Substitutions in a nanobody designed against B5G37_04640

The target was the putative regulatory protein B5G37_04640 from Bacillota, or possibly one domain of it. Its binding site was a largely hydrophobic stretch of strand, flanked by helices that offered both nonpolar and charged side chains.

Target sequence: MQLINIGFGNVVSARRVIAVVSPESAPIKRLGQEARDRGMLIDASFGRKTKSVLIMDSGHVVWSSLTPDVLEQRFTTQTQEDGQMGEEE

Starting nanobody: QVQLVETGGGLVQAGGSLRLSCATSGFNVEYVAMGWYRQAPGKERELVASISIEGSTKYADSVKGRFTISRDNAKNTISLEMNSLKPDDTAVYYCNIIFFLGRPGDNWGQGTQVTVSS

A model of the two together, with the target as the first chain:
Amino acid sequence: MQLINIGFGNVVSARRVIAVVSPESAPIKRLGQEARDRGMLIDASFGRKTKSVLIMDSGHVVWSSLTPDVLEQRFTTQTQEDGQMGEEE
Amino acid sequence: QVQLVETGGGLVQAGGSLRLSCATSGFNVEYVAMGWYRQAPGKERELVASISIEGSTKYADSVKGRFTISRDNAKNTISLEMNSLKPDDTAVYYCNIIFFLGRPGDNWGQGTQVTVSS
């Protein structure tokens, strides 16, 4: 099982993530609101600015303070950050 | 589960046209970038057209002006209209999600064969 750090020590299973997208487009803002209304929103940004939205195969929407390019690189390398830093870990 | 089903391929003479369709399930095409890829025998799969979440399109140089990608959010489909087909367009065509850095999603459909005869 590949786990990807999405900030603050939180992890998701890589195979459960359909896509990582920017929160700045109108469709993604609507997706987040709809997920919140259905109780399917997971806020893993911990009060920081949301920089990425992860779309999960379960229908959940996850907010992360890491940028999409950082997260996608982690999926590509299949490597968690070695003892350096994850954001605020 | 992400599923992708490509249809619309076939045999066509050079100069002809085809319209491919990609039926998707397990996600909404509205919220992801999507692309069409093709793979000719003995070659690597290559991206030929993409459409962003916002609707912006991009094409490989080899197909610019001849292919048009489109998305139908209500049907949860993407399409590829192919005109002025050439023998070099012969390949199996696949649709997929495109991640932020340009990598395709992990799930592939069966693809649809396009054969262009002279």

Nothing was measured at the bench; all structures and outcomes here were computed predictions. Residues are numbered sequentially along each chain, without an antibody numbering scheme.

In the starting design, CDR1 placed F27 against target I18 and Y31 against target P27, I28 and L31, while binder E30 formed a salt bridge with target R30. From CDR2, I53 lay against target V21, P27 and I28, and E54 against target S25. In CDR3, F99 touched target A19 and E72, F100 touched target P68, and L101 touched target D69 and E72. Binder F100 and L101 also made backbone hydrogen bonds to target E72. Each mutant was compared with its parent, meaning the best design up to that point.

1. After Y31F+F99K, the predicted affinity was higher. In CDR1, F31 kept the tyrosine's contacts with target P27, I28 and L31, a nonpolar patch with little obvious use for a hydroxyl. In CDR3, K99 gave up the phenylalanine's packing against target A19 and E72 and had no consistent partner. Neither substitution was tested alone, so the credit could not be assigned. Both were carried forward.

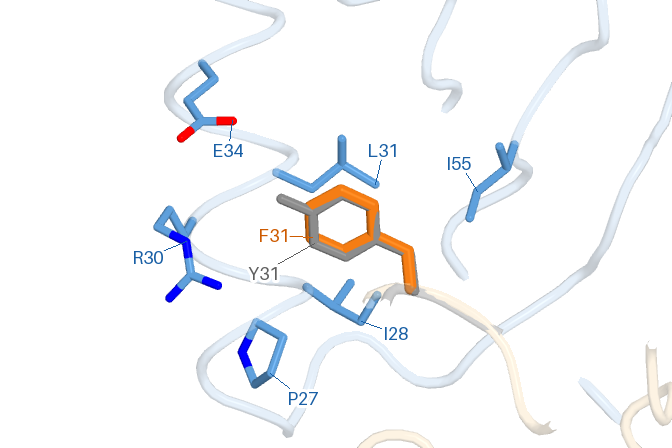
Y31F beside target P27, I28, R30 and L31, with the old side chain in gray, the new one in orange and target residues in blue. In every panel, a dashed line is a polar contact in that particular model; a bond that most other predictions lack is treated as absent in the text.

2. K99L+R103N was called far worse in the prediction. In the parent's CDR3, K99 had no stable contact and R103 rested against target T76. The mutant could not be placed reliably on the target, so there were no new contacts to inspect. It removed two positive charges from a loop near acidic target residues, which may have mattered, but either substitution could have been responsible. Both were dropped.

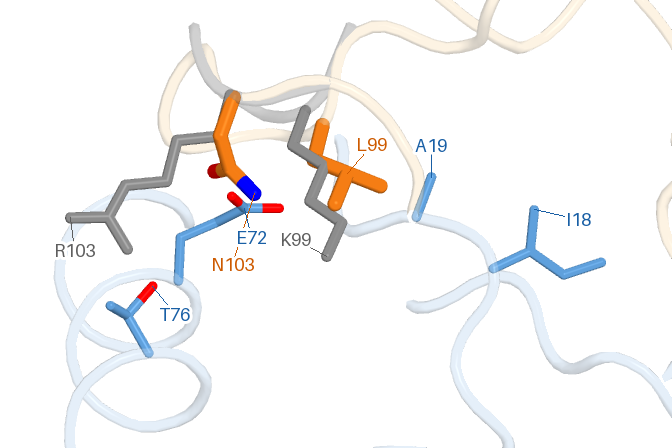
K99L+R103N laid onto the parent's pose, with target I18, A19, E72 and T76.

3. D106E gave a much worse predicted binder. D106 in CDR3 had no persistent contact with the target, and glutamate kept its charge while adding just one methylene. Even so, the mutant had no dependable binding pose, a result the contacts did not explain. The parent stood.

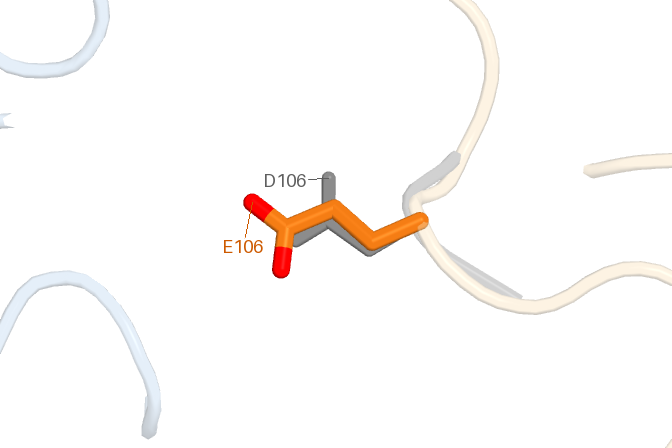
D106E overlaid on the parent's pose, with no target residue near enough to draw.

4. When E30D was applied, binding was predicted to weaken sharply. E30 in CDR1 had formed the salt bridge with target R30, and with aspartate the complex became uncertain. Since the charge was unchanged, the likeliest problem was reach: the shorter side chain may have held its carboxylate too far from the arginine. E30 was kept.

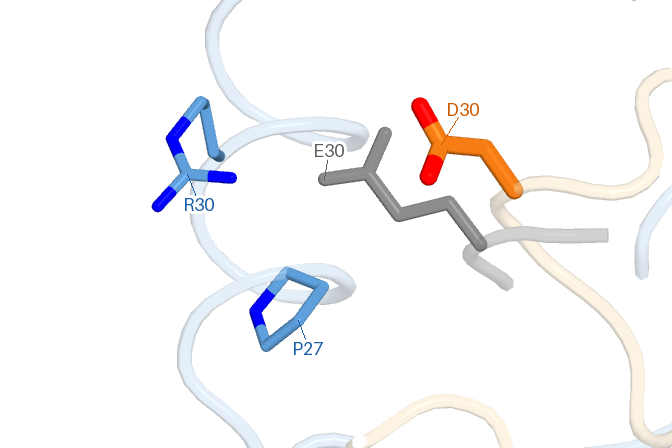
E30D next to target P27 and R30.

5. The binder with I97L was predicted to outbind the parent. At the base of CDR3, I97 had only grazed target I18, whereas L97 packed against it. Leucine branches one carbon farther from the backbone, which plausibly helped it meet this hydrophobic strand residue. Elsewhere in the loop, binder R103 gained a salt bridge with target E72. This mutant became the parent.

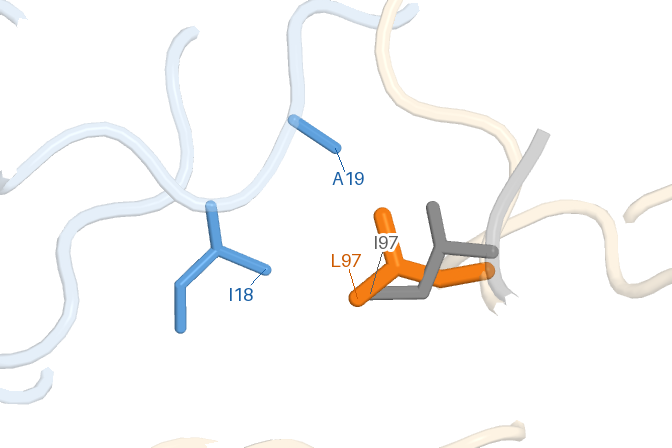
I97L with target I18 and A19.

6. With K99W+L101R, predicted binding stayed about where it was. By now the parent's K99 lay against target V17 and I18, hydrogen-bonded to the V17 backbone and paired its own backbone with that of target V20. W99 preserved both hydrogen bonds but packed against target F75 instead. Farther along CDR3, L101 had leaned on target D69 and E72; R101 formed salt bridges with both and touched P68. Binder E54 traded packing for a hydrogen bond with target S25, binder F100 picked up target P68, and binder V2 lost target I18. Gains and losses may have cancelled, and neither substitution was kept.

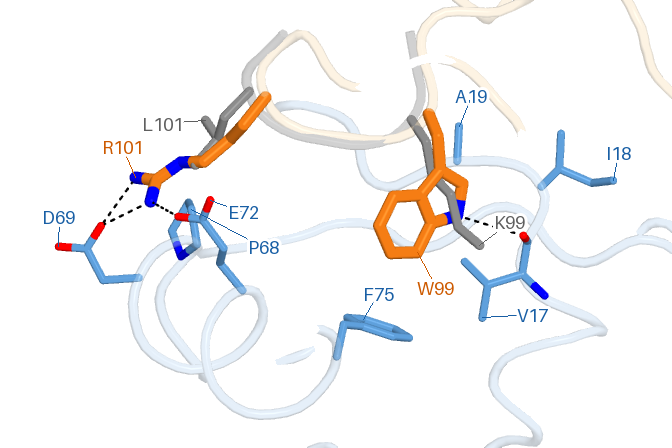
K99W+L101R among target V17, I18, P68, D69, E72 and F75.

7. After G26D+I98M, the computed affinity was far lower. Both positions had been marginal to the interface, with G26 in CDR1 brushing target I18 and I98 in CDR3 brushing target A19. No trustworthy complex emerged, and this mutant alone could not show which substitution did the damage. The parent was unchanged.

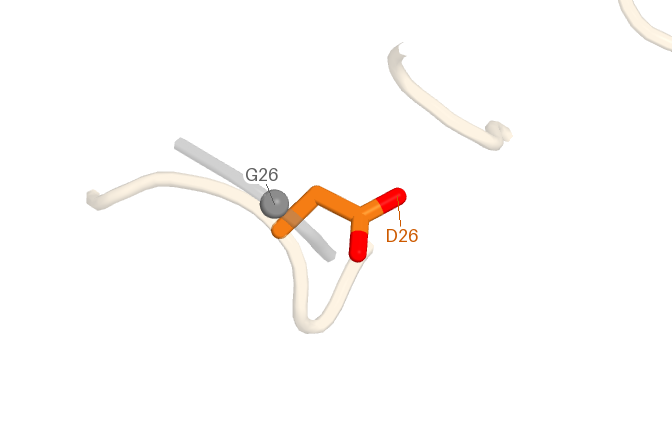
G26D from the double mutant laid onto the parent's pose, with no target residue in drawing range.

8. For G26D alone, the predicted call was far worse, again without a reliable pose. This substitution was therefore enough to account for the previous loss, though I98M remained untested by itself. Glycine may have allowed a CDR1 backbone shape that aspartate disfavored, or a charge may have been unwelcome near target I18. G26 stayed.

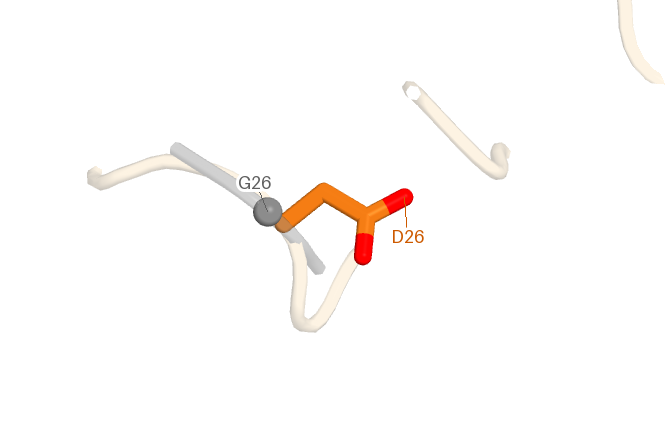
G26D alone on the parent's pose, with no target residue close enough to show.

9. E54T made a much worse binder in the prediction. E54 in CDR2 had rested against S25 in a target loop, and the mutant found no convincing placement. Threonine is shorter, uncharged and branched near the backbone, so it may have lost that contact or altered the shape of CDR2. It was discarded.

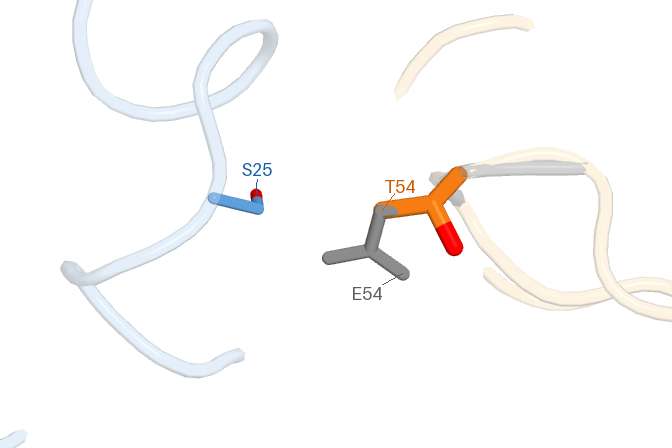
E54T superimposed on the parent's pose beside target S25.

10. When I53Q was applied, the hold on the target was expected to weaken greatly. I53 in CDR2 had sat against target V21, P27 and I28, all nonpolar. The mutant's pose was unresolved, but a polar amide would presumably have been costly to bury there without hydrogen-bonding partners. I53 was retained.

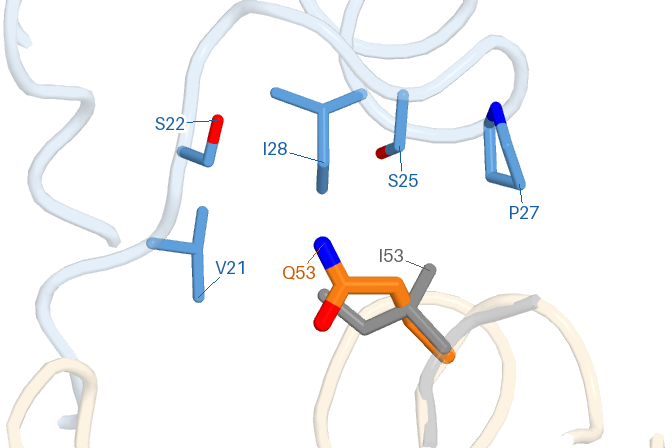
I53Q laid onto the parent's pose, with target V21, S22, S25, P27 and I28.

11. The binder with I98Y outbound the parent in the prediction. Like the isoleucine before it, Y98 in CDR3 only skimmed target A19, and binder L101 lost its packing against target D69. The contacts thus did not explain the gain, although tyrosine might have helped support the loop's conformation. I98Y joined the parent.

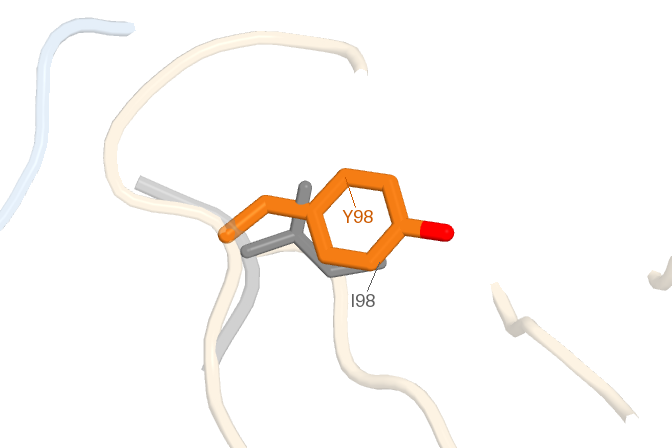
I98Y, with no target residue near enough to be drawn.

12. With I53M+K99P, predicted binding went down steeply, and no credible pose remained. The parent's K99 hydrogen-bonded to the backbones of target A14 and V17, packed against V17, I18 and F75, and paired backbone to backbone with V20. Proline lacks both the lysine amine and a backbone NH, so it could have disrupted this arrangement. Methionine might also have fitted target V21, P27 and I28 less well than binder I53 had. The effects were not separated, and both substitutions were dropped.

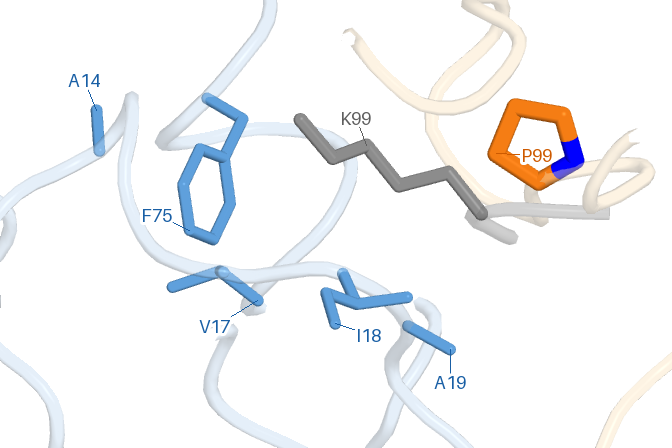
K99P with target A14, V17, I18, A19 and F75.

13. After D106E, tried again on the current parent, the predicted affinity was about the same. D106 still had no regular partner, and E106 made only glancing contact with target F75. This substitution had been very damaging in mutant 3, before I97L and I98Y, so its effect apparently depended on the rest of CDR3. It was not adopted.

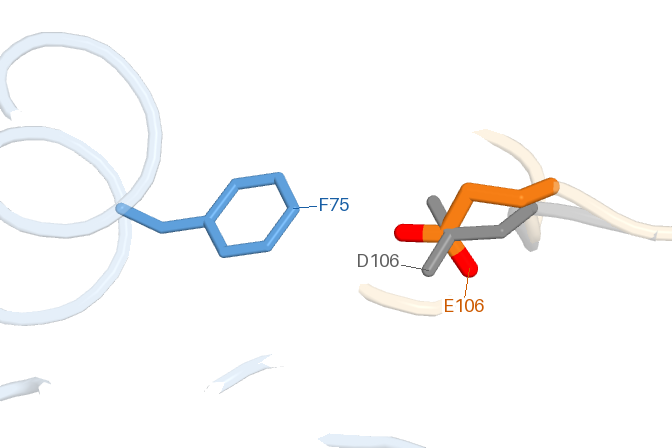
D106E near target F75.

14. The computed call on F27Y was far worse. F27 in CDR1 had packed against target I18, and adding a single hydroxyl left the binder without a well-defined pose. That suggested a snug, nonpolar space with no room or partner for the extra group. The parent kept F27.

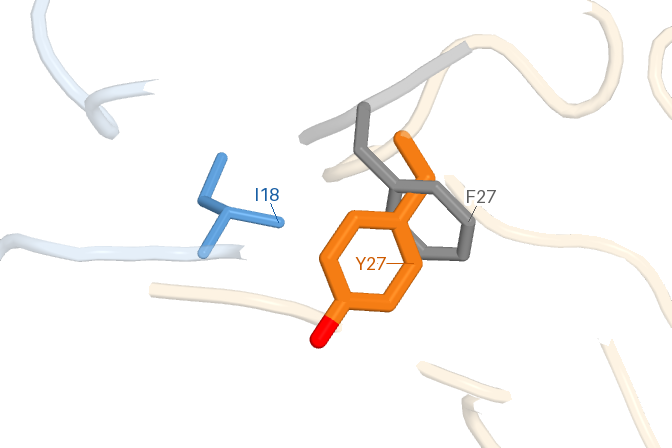
F27Y overlaid on the parent's pose next to target I18.

15. S56N brought essentially no change in predicted binding. Neither serine nor asparagine at this CDR2 position made lasting contact with the target, so exchanging one small polar side chain for another probably left the interface alone. It was not carried forward.

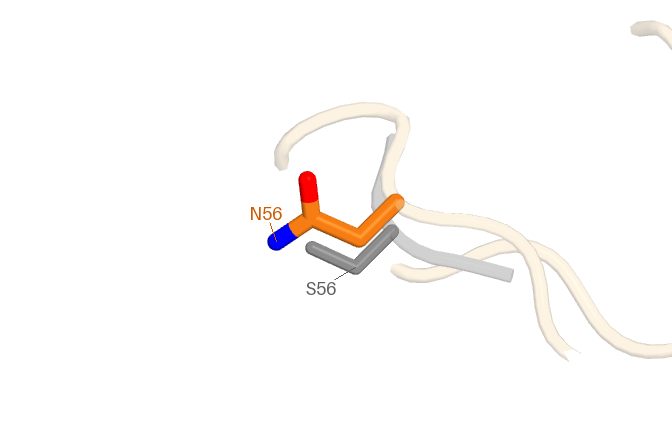
S56N, with no target residue within drawing distance.

16. When R103Q was applied, binding was predicted to persist largely unchanged. In this parent, R103 in CDR3 only lightly touched target E72, F75 and T76, and Q103 still brushed E72 and T76. Binder K99 lost its hydrogen bond to the target V17 backbone without evident cost. The arginine's charge seemed dispensable here, but the parent stayed as it was.

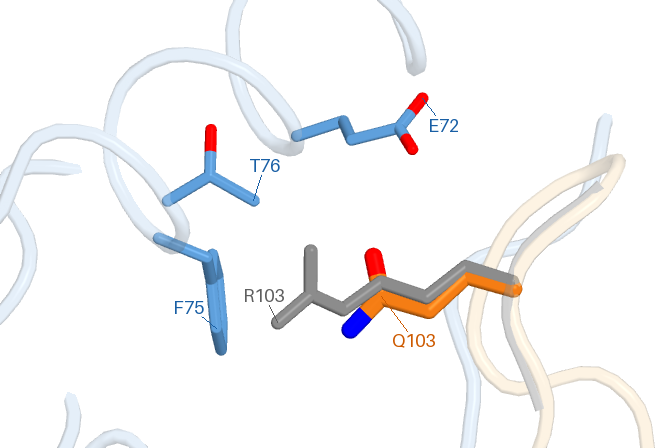
R103Q beside target E72, F75 and T76.

17. The binder with F27W was predicted to underperform the parent by a wide margin. It could not be positioned with confidence, perhaps because the larger indole did not fit where binder F27 had met target I18. Together with F27Y, this pointed to a size or shape limit that aromatic character alone did not satisfy. The substitution was rejected.

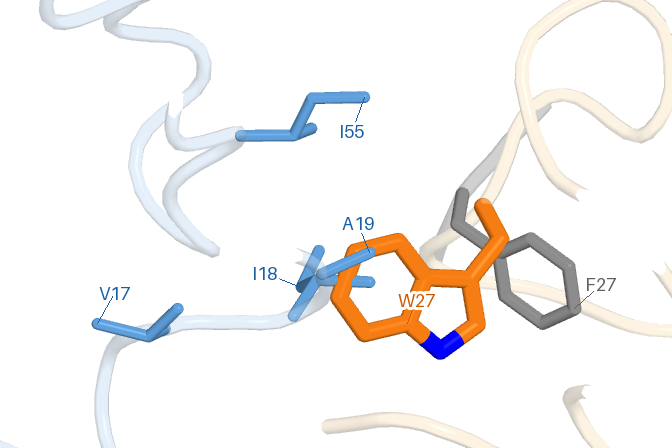
F27W laid onto the parent's pose, with target V17, I18, A19 and I55.

18. With L101N, modelled binding fell a long way and the pose became unreliable. L101 in CDR3 had only a faint contact with target E72 by this stage, too little to explain the loss. Arginine had been tolerated here alongside K99W in an earlier parent, so polarity alone was an unconvincing reason; asparagine may instead have changed the loop's shape. L101 remained.

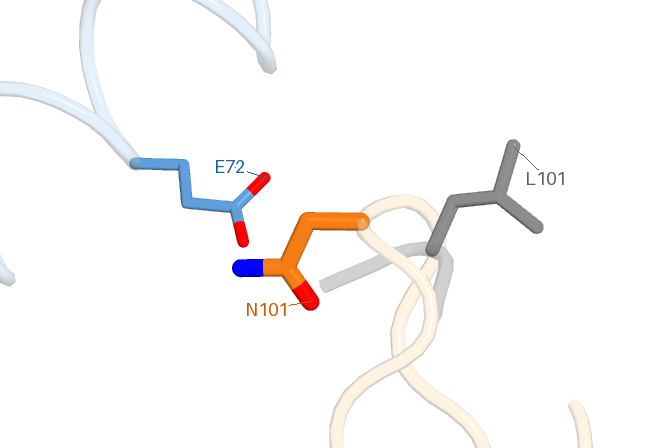
L101N superimposed on the parent's pose near target E72.

19. After F31I, the predicted affinity was lower. I31 in CDR1 kept contact with target I28 and L31 and reached I55, but lost target P27, which binder E30 now touched. The smaller, branched side chain probably covered this helical patch less well than a flat ring. F31 was kept.

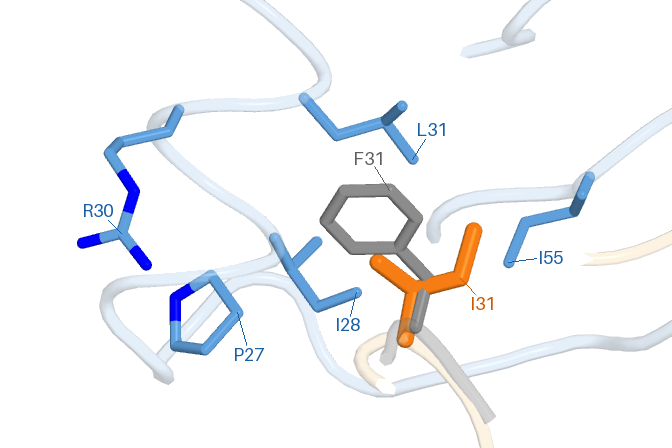
F31I with target P27, I28, R30, L31 and I55.

The best design overall was mutant 11, carrying Y31F+I97L+I98Y+F99K. It was predicted to bind far better than the starting nanobody, and its interface was modelled with confidence.

Final sequence: QVQLVETGGGLVQAGGSLRLSCATSGFNVEFVAMGWYRQAPGKERELVASISIEGSTKYADSVKGRFTISRDNAKNTISLEMNSLKPDDTAVYYCNLYKFLGRPGDNWGQGTQVTVSS

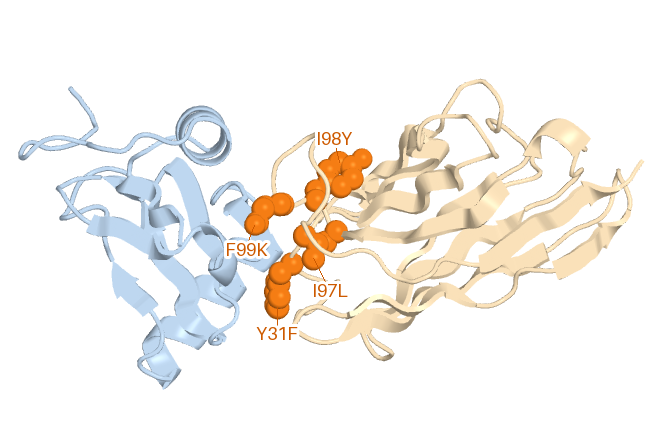
The final complex, with the target in pale blue, the binder in pale orange and side chains that differ from the start as orange spheres.

For this target, the predictions favored closely fitted hydrophobic side chains. Target I18 was covered by binder F27, L97 and framework V2, while the patch formed by target V21, P27, I28 and L31 took a ring at binder position 31 and isoleucine at 53. Beside that patch, glutamate was preferred at binder positions 30 and 54, facing target R30 and S25. In CDR3, K99 combined packing with hydrogen bonds to the target backbone, although tryptophan was tolerated there together with L101R. Binder F100 lay against target V20, L71, E72 and F75 but was never varied, and tyrosine was favored at binder position 98 despite minimal contact.

The predictions argued against enlarging binder F27, shortening E30 or E54, replacing the ring at 31 with isoleucine, or putting a polar amide at 53. Proline at 99 was suspect, though tested only in a pair. G26D and L101N were also strongly disfavored, so a binder position with little direct contact was not necessarily free to change.